Scientist: The target is a DUF4287 domain-containing protein from Kibdelosporangium, or possibly one domain of it: MNKQVKRTSVDAVRTATGRDWDEWNAELDAWGATGHSHKEIVAWLMDERGVGSWWAQSITVAYEQARGLRSPGSGRDGLFTISVSKTVDVPVDELFKAFMQTAGEALRERTSQPGRSARFDWEDGRTRVNVGFDAKGPGKSVVAVAHERLESPEEAERMKAMWRERLATLKAHIAP

The starting design is a 74-residue minibinder: DDDDDDEFLGSRAMQRFMLDLMRYELGLGSVSDDDLREMYAELKPSLRRKIKRGMDVEDAAYEVVERLRREFLQ

In silico complex, binder last:
């Protein structure tokens, strides 16, 4: 099966590793890779076949995709989690307070640990939001939002875009 | 400021973000968190270089992950 994008990719992997994607997939099959973890496959490529680490990761992911080792819908239970982060030039306690003050009615708090994390039900509770906070220094911090149990790629992309905009707005309001 | 990037990339929030990002963008829903942590460790040098050049942290993360994704498109 020949495709323009696949042909270009085949040239790159062959140049870097001596084999194309189909050849790597066949070697991994012969070794029994479907019975091994991602880490074990990467290690085998590096240790037993001399593949550099970047290409070993790439070949492993491609193999997993080709052999159906990927979960349908990008999650264990077929549901999606998206993650968005934003670094803000304020201390972590200030970022946490500002997030919580602007959380709104769509985020119904289940638990929180000041300056560290918060867990919410989103709207009717079908989906969940987990938020982490870390200091990157005394005047710089990060917030990371994971929105879980999304049911489709379309919903996942919408929520990713919404959270990116929401965190950018938060940063603009509190950053000096 | 450059040495703070290594500590930051090891932070809990950053690790969780990267694991979730890789799982979603690469379709690795069945890959364990431990395996994804090993994958993140292999990607950190590229991420660190982009941040040192002044790229926004989230943009750098997407660029590194998207490079892997492009290699697997048909």
């Amino acid at each position: 099966m020949n495709k323009q994008v696949k042909r270009t990719s085949v040239d790159a992997v062959r140049t870097a590793t001596g084999r194309d994607w189909d050849e790597w997939n066949a070697e991994l099959d012969a070794w029994g890779a479907t019975g091994h973890s991602h880490k074990e496959i990467v290690a085998w490529l590096m240790d037993e076949r001399g593949v550099g680490s970047w290409w070993a990761q790439s070949i492993t992911v491609a193999y997993e995709q080709a052999r159906g080792l990927r979960s349908p819908g990008s999650g264990r239970d077929g549901l999606f989690t998206i993650s968005v982060s934003k670094t803000v030039d304020v201390p972590v306690d200030e970022l946490f307070k500002a997030f919580m003050q602007t959380a709104g009615e769509a985020l119904r708090e289940r638990t929180s640990q000041p300056g560290r994390s918060a867990r919410f039900d989103w709207e009717d509770g079908r989906t969940r939001v987990n938020v982490g906070f870390d200091a990157k220094g005394p005047g710089k911090s990060v917030v990371a939002v994971a929105h879980e149990r999304l049911e489709s790629p379309e919903e996942a992309e919408r929520m990713k875009a919404m959270w990116r905009e929401r965190l950018a707005t938060l940063k603009a309001h509190i950053a000096p | 400021d450059d040495d703070d990037d290594d500590e930051f990339l090891g932070s809990r929030a950053m690790q969780r973000f990267m694991l979730d990002l890789m799982r979603y963008e690469l379709g690795l829903g069945s890959v364990s968190d431990d395996d994804l942590r090993e994958m993140y460790a292999e990607l950190k040098p590229s991420l660190r270089r982009k941040i040192k050049r002044g790229m926004d942290v989230e943009d750098a993360a997407y660029e590194v992950v998207e490079r892997l994704r492009r290699e697997f498109l048909q």

Where does it sit?

Colleague: It spans two surfaces of the target. One is a sheet that includes Phe80 to Ser85 and Asp134, flanked by a helix bearing Lys160 and Arg164. The other is a helical patch around Trp54 and Gln57. All structures and outcomes here come from computation, and none from experiment. Each mutant is compared with the reference, meaning the best design so far.

Scientist: What does D20V do, in the binder's second helix?

Colleague: It is predicted to bind more tightly. Asp20 rests on the target's Thr81 and Ser83, and valine reaches Ile82 as well. The binder's Phe17 and Leu21 also gain backbone hydrogen bonds to Ser83. A small nonpolar group probably lies against this strand more easily than a carboxylate, which prefers water. This mutant becomes the reference.

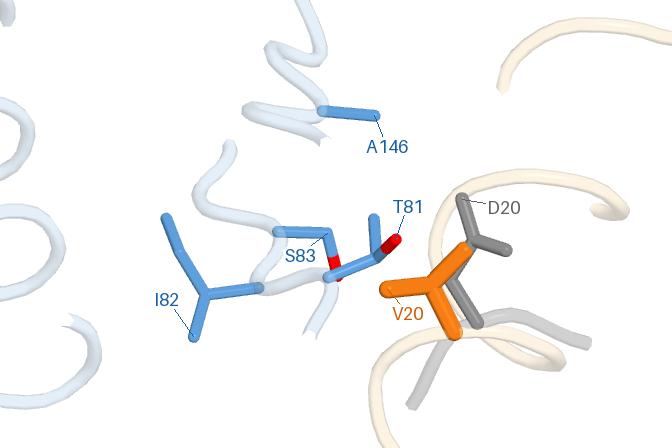
D20V beside the target's Thr81, Ile82 and Ser83, with the old side chain gray, the new one orange and target residues blue. These views use one predicted model apiece and draw its polar contacts as dashes; the discussion ignores those that don't recur across predictions.

Scientist: And I51H/E58L, in the third and fourth helices?

Colleague: Computed binding goes down sharply. Ile51 only grazes the target's Lys136, and histidine finds no lasting partner. Leu58 packs against the target's Ser85, Lys86 and Val142, but gives up the glutamate's hydrogen bond to the Ser85 backbone and its salt bridge with Arg164. The binder's Ser11 also loses its hydrogen bond to Asp134. Either mutation could be responsible.

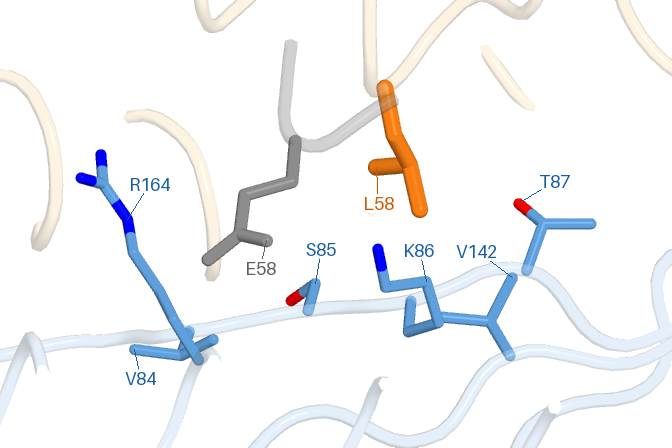
E58L near the target's Ser85, Lys86, Val142 and Arg164.

Scientist: What about G29E, in the loop after the second helix?

Colleague: The predicted effect is strongly negative. Gly29 brushes the target's loop around Gly73 and Ser74, and the glutamate version has no reliable placement on the target. The turn may need glycine's flexibility, or may lack room for a side chain.

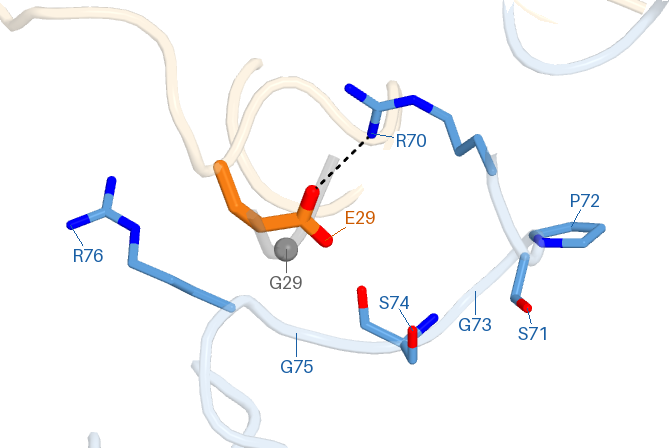
G29E by the target's loop from Arg70 to Arg76.

Scientist: How does F8E fare, in the first helix?

Colleague: It is predicted to bind more weakly. Phe8 lies across the target's Lys136 and Val142, while glutamate keeps only Lys136. The binder's Ala13 also leaves the target's Gly132 and Phe133. A charge that complements the lysine apparently cannot make up for the ring's nonpolar cover.

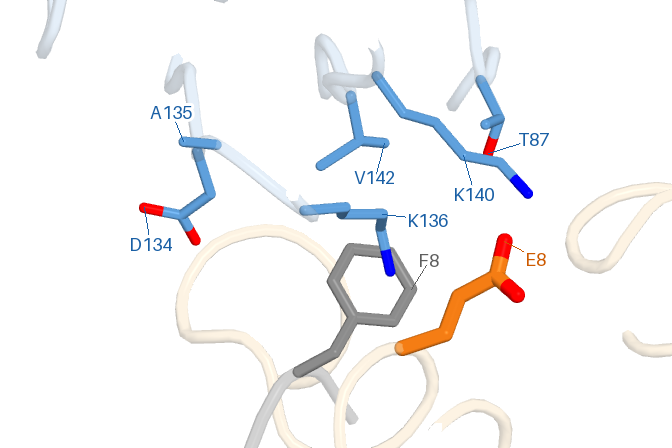
F8E near the target's Lys136 and Val142.

Scientist: Suppose we take E42A, in the third helix.

Colleague: That is predicted to be neutral, so the reference stands. Glu42 leans on the target's Trp54, whereas alanine only skims Ser53, Trp54 and Gln57. The long side chain seems to contribute little here.

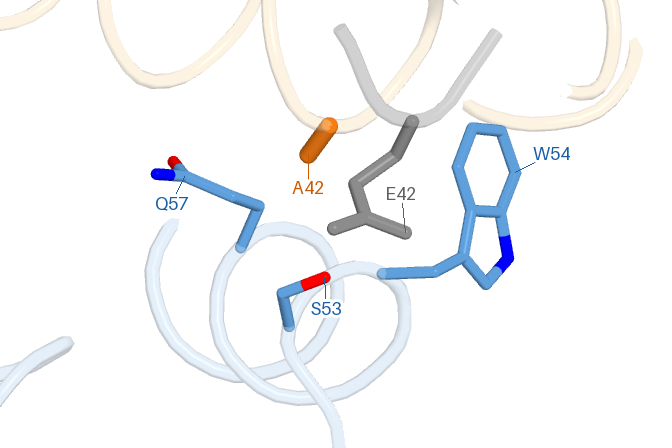
E42A facing the target's Ser53, Trp54 and Gln57.

Scientist: What happens with F17L, in the second helix?

Colleague: It is far inferior by the score. Phe17 covers the target's Ser83, Val84 and Ser85, with a backbone hydrogen bond to Ser83. With leucine, the model cannot settle on a docked position. Leucine is hydrophobic too, so the ring's breadth and flatness may be what matters.

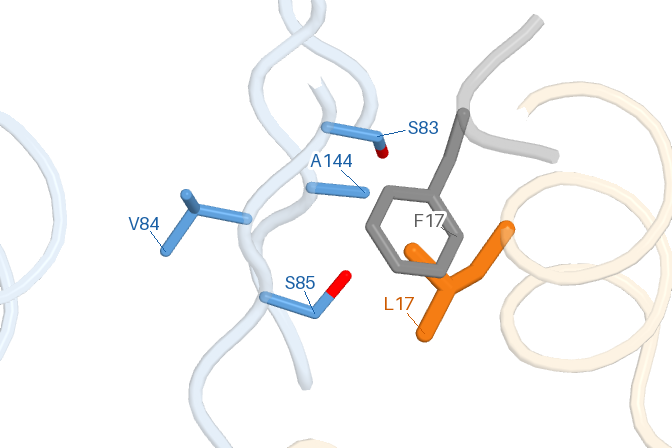
F17L over the target's Ser83, Val84 and Ser85.

Scientist: And R12K, at the start of that helix?

Colleague: The predicted effect is positive, and this mutant is the new reference, keeping D20V. Arginine and lysine are both positively charged, and each makes only glancing contact with the target's Asp134. Farther away, the binder's Tyr62 gains packing against the target's Arg164. The local contacts don't explain the improvement.

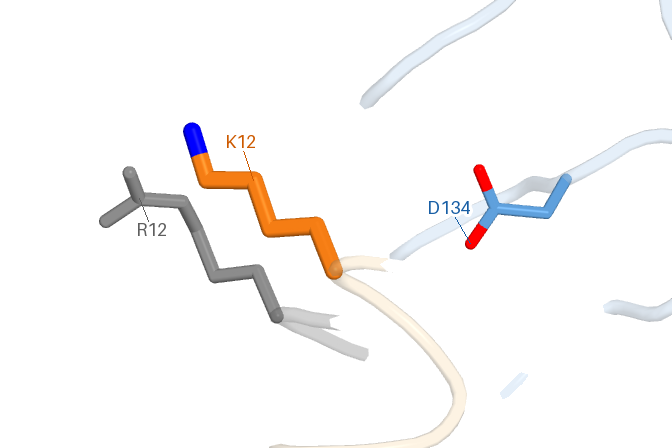
R12K next to the target's Asp134.

Scientist: What of S11E, in the loop just before it?

Colleague: It is predicted to be highly deleterious. Ser11 nestles against the target's Asp134 and hydrogen-bonds to it, while glutamate makes no stable contact. The binder's Asp5 and Phe8 lose their hold on the target's Lys136 too, and Phe8 leaves Val142. Repulsion between the two carboxylates plausibly pushes this end of the binder away.

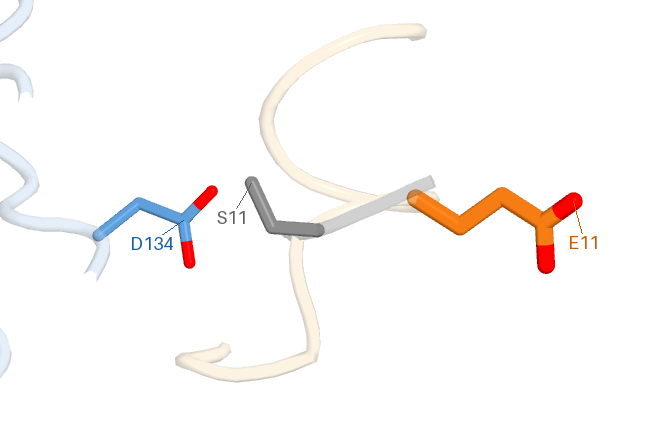
S11E next to the target's Asp134.

Scientist: Back at binder position 29, how does G29W do?

Colleague: Computed binding falls steeply. Glycine lightly touches the target's Arg70, Ser74 and Arg76, and tryptophan leaves the complex without a dependable arrangement. An acid and an aromatic give the same result, which points to crowding or backbone shape more than to charge.

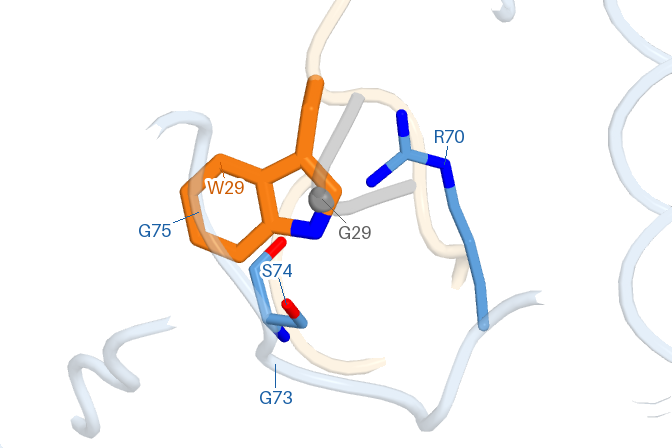
G29W near the target's Arg70, Gly73 and Ser74.

Scientist: And V20T/V31Q, in the second helix and the following loop?

Colleague: That pair is predicted to bind much more weakly. Thr20 still meets the target's Thr81, Ile82 and Ser83, and Gln31 meets Gln57 just as valine does. However, the backbone hydrogen bonds from the binder's Phe17 and Leu21 to Ser83 disappear, as does Glu58's bond to Ser85. A preference for nonpolar residues at position 20 would fit both this and the aspartate, but V31Q may share the blame.

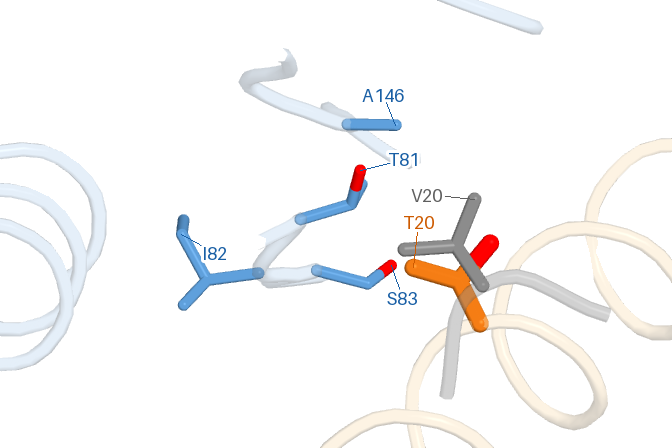
V20T against the target's Thr81, Ile82 and Ser83.

Scientist: What does M22D give, in the second helix?

Colleague: A large drop in computed binding. Met22 sits against the target's Trp54, and the aspartate mutant has no trustworthy bound structure. A short, charged side chain is a poor partner for an indole ring, and it may also unsettle the binder's helix.

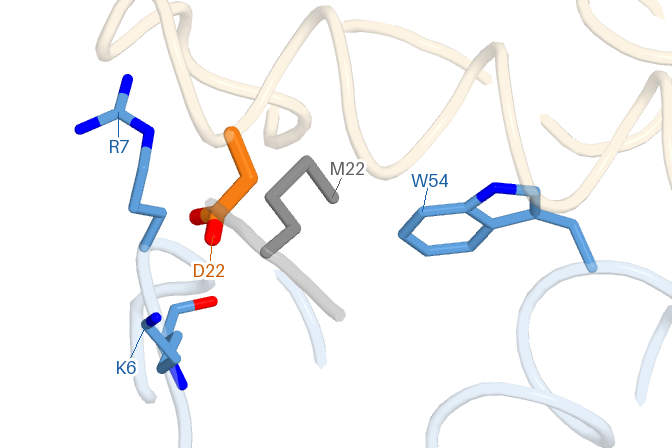
M22D near the target's Lys6, Arg7 and Trp54.

Scientist: How about M39F/L68E, in the third and fourth helices?

Colleague: By the score, it is greatly inferior. Met39 contacts the target's Trp54 and Gln57, but phenylalanine retains only Trp54. Leu68 also rests on Trp54, and glutamate loses that contact. Stripping nonpolar cover from the tryptophan is a likely cause, though the two mutations cannot be judged separately.

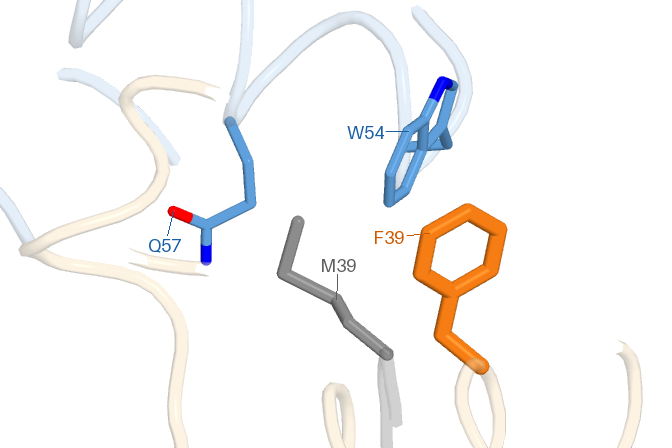
M39F beside the target's Trp54 and Gln57.

Scientist: And E38V, in the third helix?

Colleague: The predicted effect is negative. Glu38 just reaches the target's Ser53, and valine has no regular partner. The binder's Gln74 also slips off the target's Trp21. So little changes locally that the cause may lie within the binder, since valine suits helices less well than glutamate.

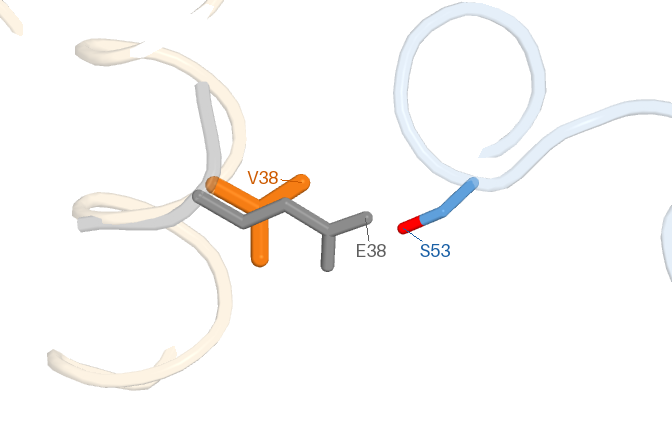
E38V near the target's Ser53.

Scientist: What about R67E/L73S, in the fourth helix and the tail?

Colleague: They are predicted to be severely deleterious together. Arg67 has a faint contact with the target's Gln4, which glutamate lacks. Leu73 grazes the target's Ser9, and serine grazes Gln65 instead. The binder shifts position, parting its Glu58, Tyr62 and Phe72 from the target's Ser85, Arg164 and Trp55, respectively. The charge reversal or the loss of leucine could be behind this.

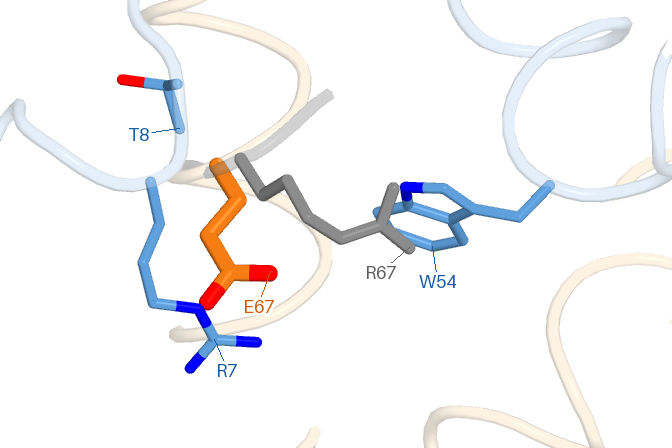
R67E near the target's Arg7, Thr8 and Trp54, with the old binder laid onto the new pose.

Scientist: Where does R23Q, in the second helix, come out?

Colleague: Computed binding goes down. Neither arginine nor glutamine holds a consistent contact with the target. Elsewhere, the binder's Leu28 picks up the target's Val61, and Gln74 loses Trp21. These contacts offer no clear explanation.

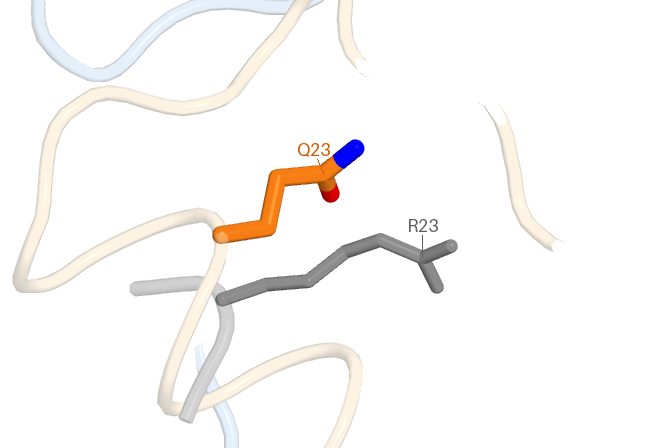
R23Q, with no target residue close enough to be drawn.

Scientist: And F17M, back in the middle of that helix?

Colleague: It is predicted to bind far more weakly. Phenylalanine spans the target's Ser83 to Ser85, and with methionine the binder's placement becomes uncertain, as with leucine. Neither a flexible nor a branched hydrophobic chain substitutes, which suggests that this strand favors an aromatic face.

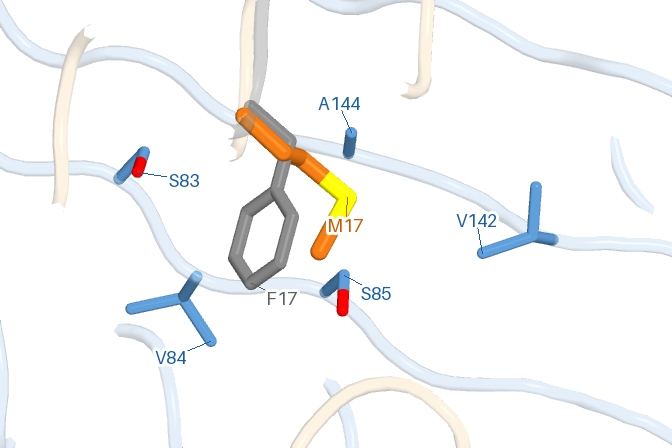
F17M by the target's Ser83, Val84 and Ser85, with the mutant laid onto the earlier design's pose.

Scientist: What does E58N/L73F do, in the fourth helix and the tail?

Colleague: It is predicted to be beneficial and becomes the reference. Asn58 gives up the salt bridge with the target's Arg164, but keeps the hydrogen bond to the Ser85 backbone and packs against Val84 and Ser85. Where Leu73 hardly reaches the target's Ser9, Phe73 settles on Trp54 and Ser58. The binder's Tyr62 gains a hydrogen bond to the Ser83 backbone, while Phe17 and Leu21 lose their bonds to that serine. A compact amide may suit the strand, and another ring may suit the tryptophan, but neither mutation can be credited alone.

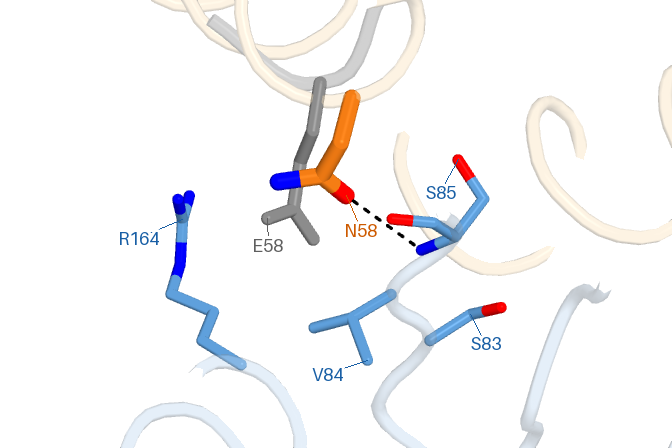
E58N near the target's Ser83, Val84, Ser85 and Arg164.

Scientist: So which design is best overall?

Colleague: That one, carrying R12K/D20V/E58N/L73F. It is predicted to bind much more tightly than the starting design, and its interface is modelled with confidence. Its sequence is: DDDDDDEFLGSKAMQRFMLVLMRYELGLGSVSDDDLREMYAELKPSLRRKIKRGMDVNDAAYEVVERLRREFFQ

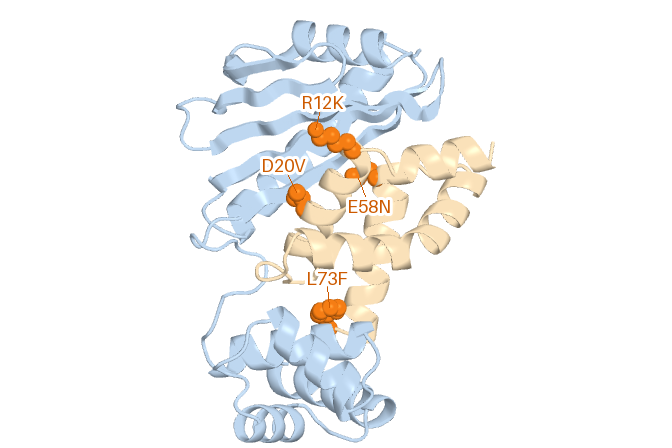
The whole final complex, with the target pale blue, the binder pale orange and the side chains that differ from the start as orange spheres.

Scientist: What does this target want from a binder?

Colleague: Along the target's strand from Thr81 to Ser85, the predictions favor an aromatic ring at binder position 17 and a small nonpolar residue at 20. A side chain at 58 that can hydrogen-bond to the Ser85 backbone also seems useful, though that evidence comes from paired mutations. Across the sheet, they favor phenylalanine at 8, covering the target's Lys136 and Val142, and a small hydrogen-bonding residue at 11, facing Asp134. Lysine is preferred to arginine at 12, for unclear reasons.

Around the target's Trp54, they favor hydrophobic company. The binder's Met22 has the most direct support, while Met39, Leu68 and Phe73 are assessed only in pairs. Position 42 tolerates alanine.

The predictions argue against acids at binder positions 8, 11 and 22, against trading the ring at 17 for leucine or methionine, and against bulky replacements for Gly29. They also favor keeping the binder's Arg23 and Glu38, even though both have little or no contact with the target.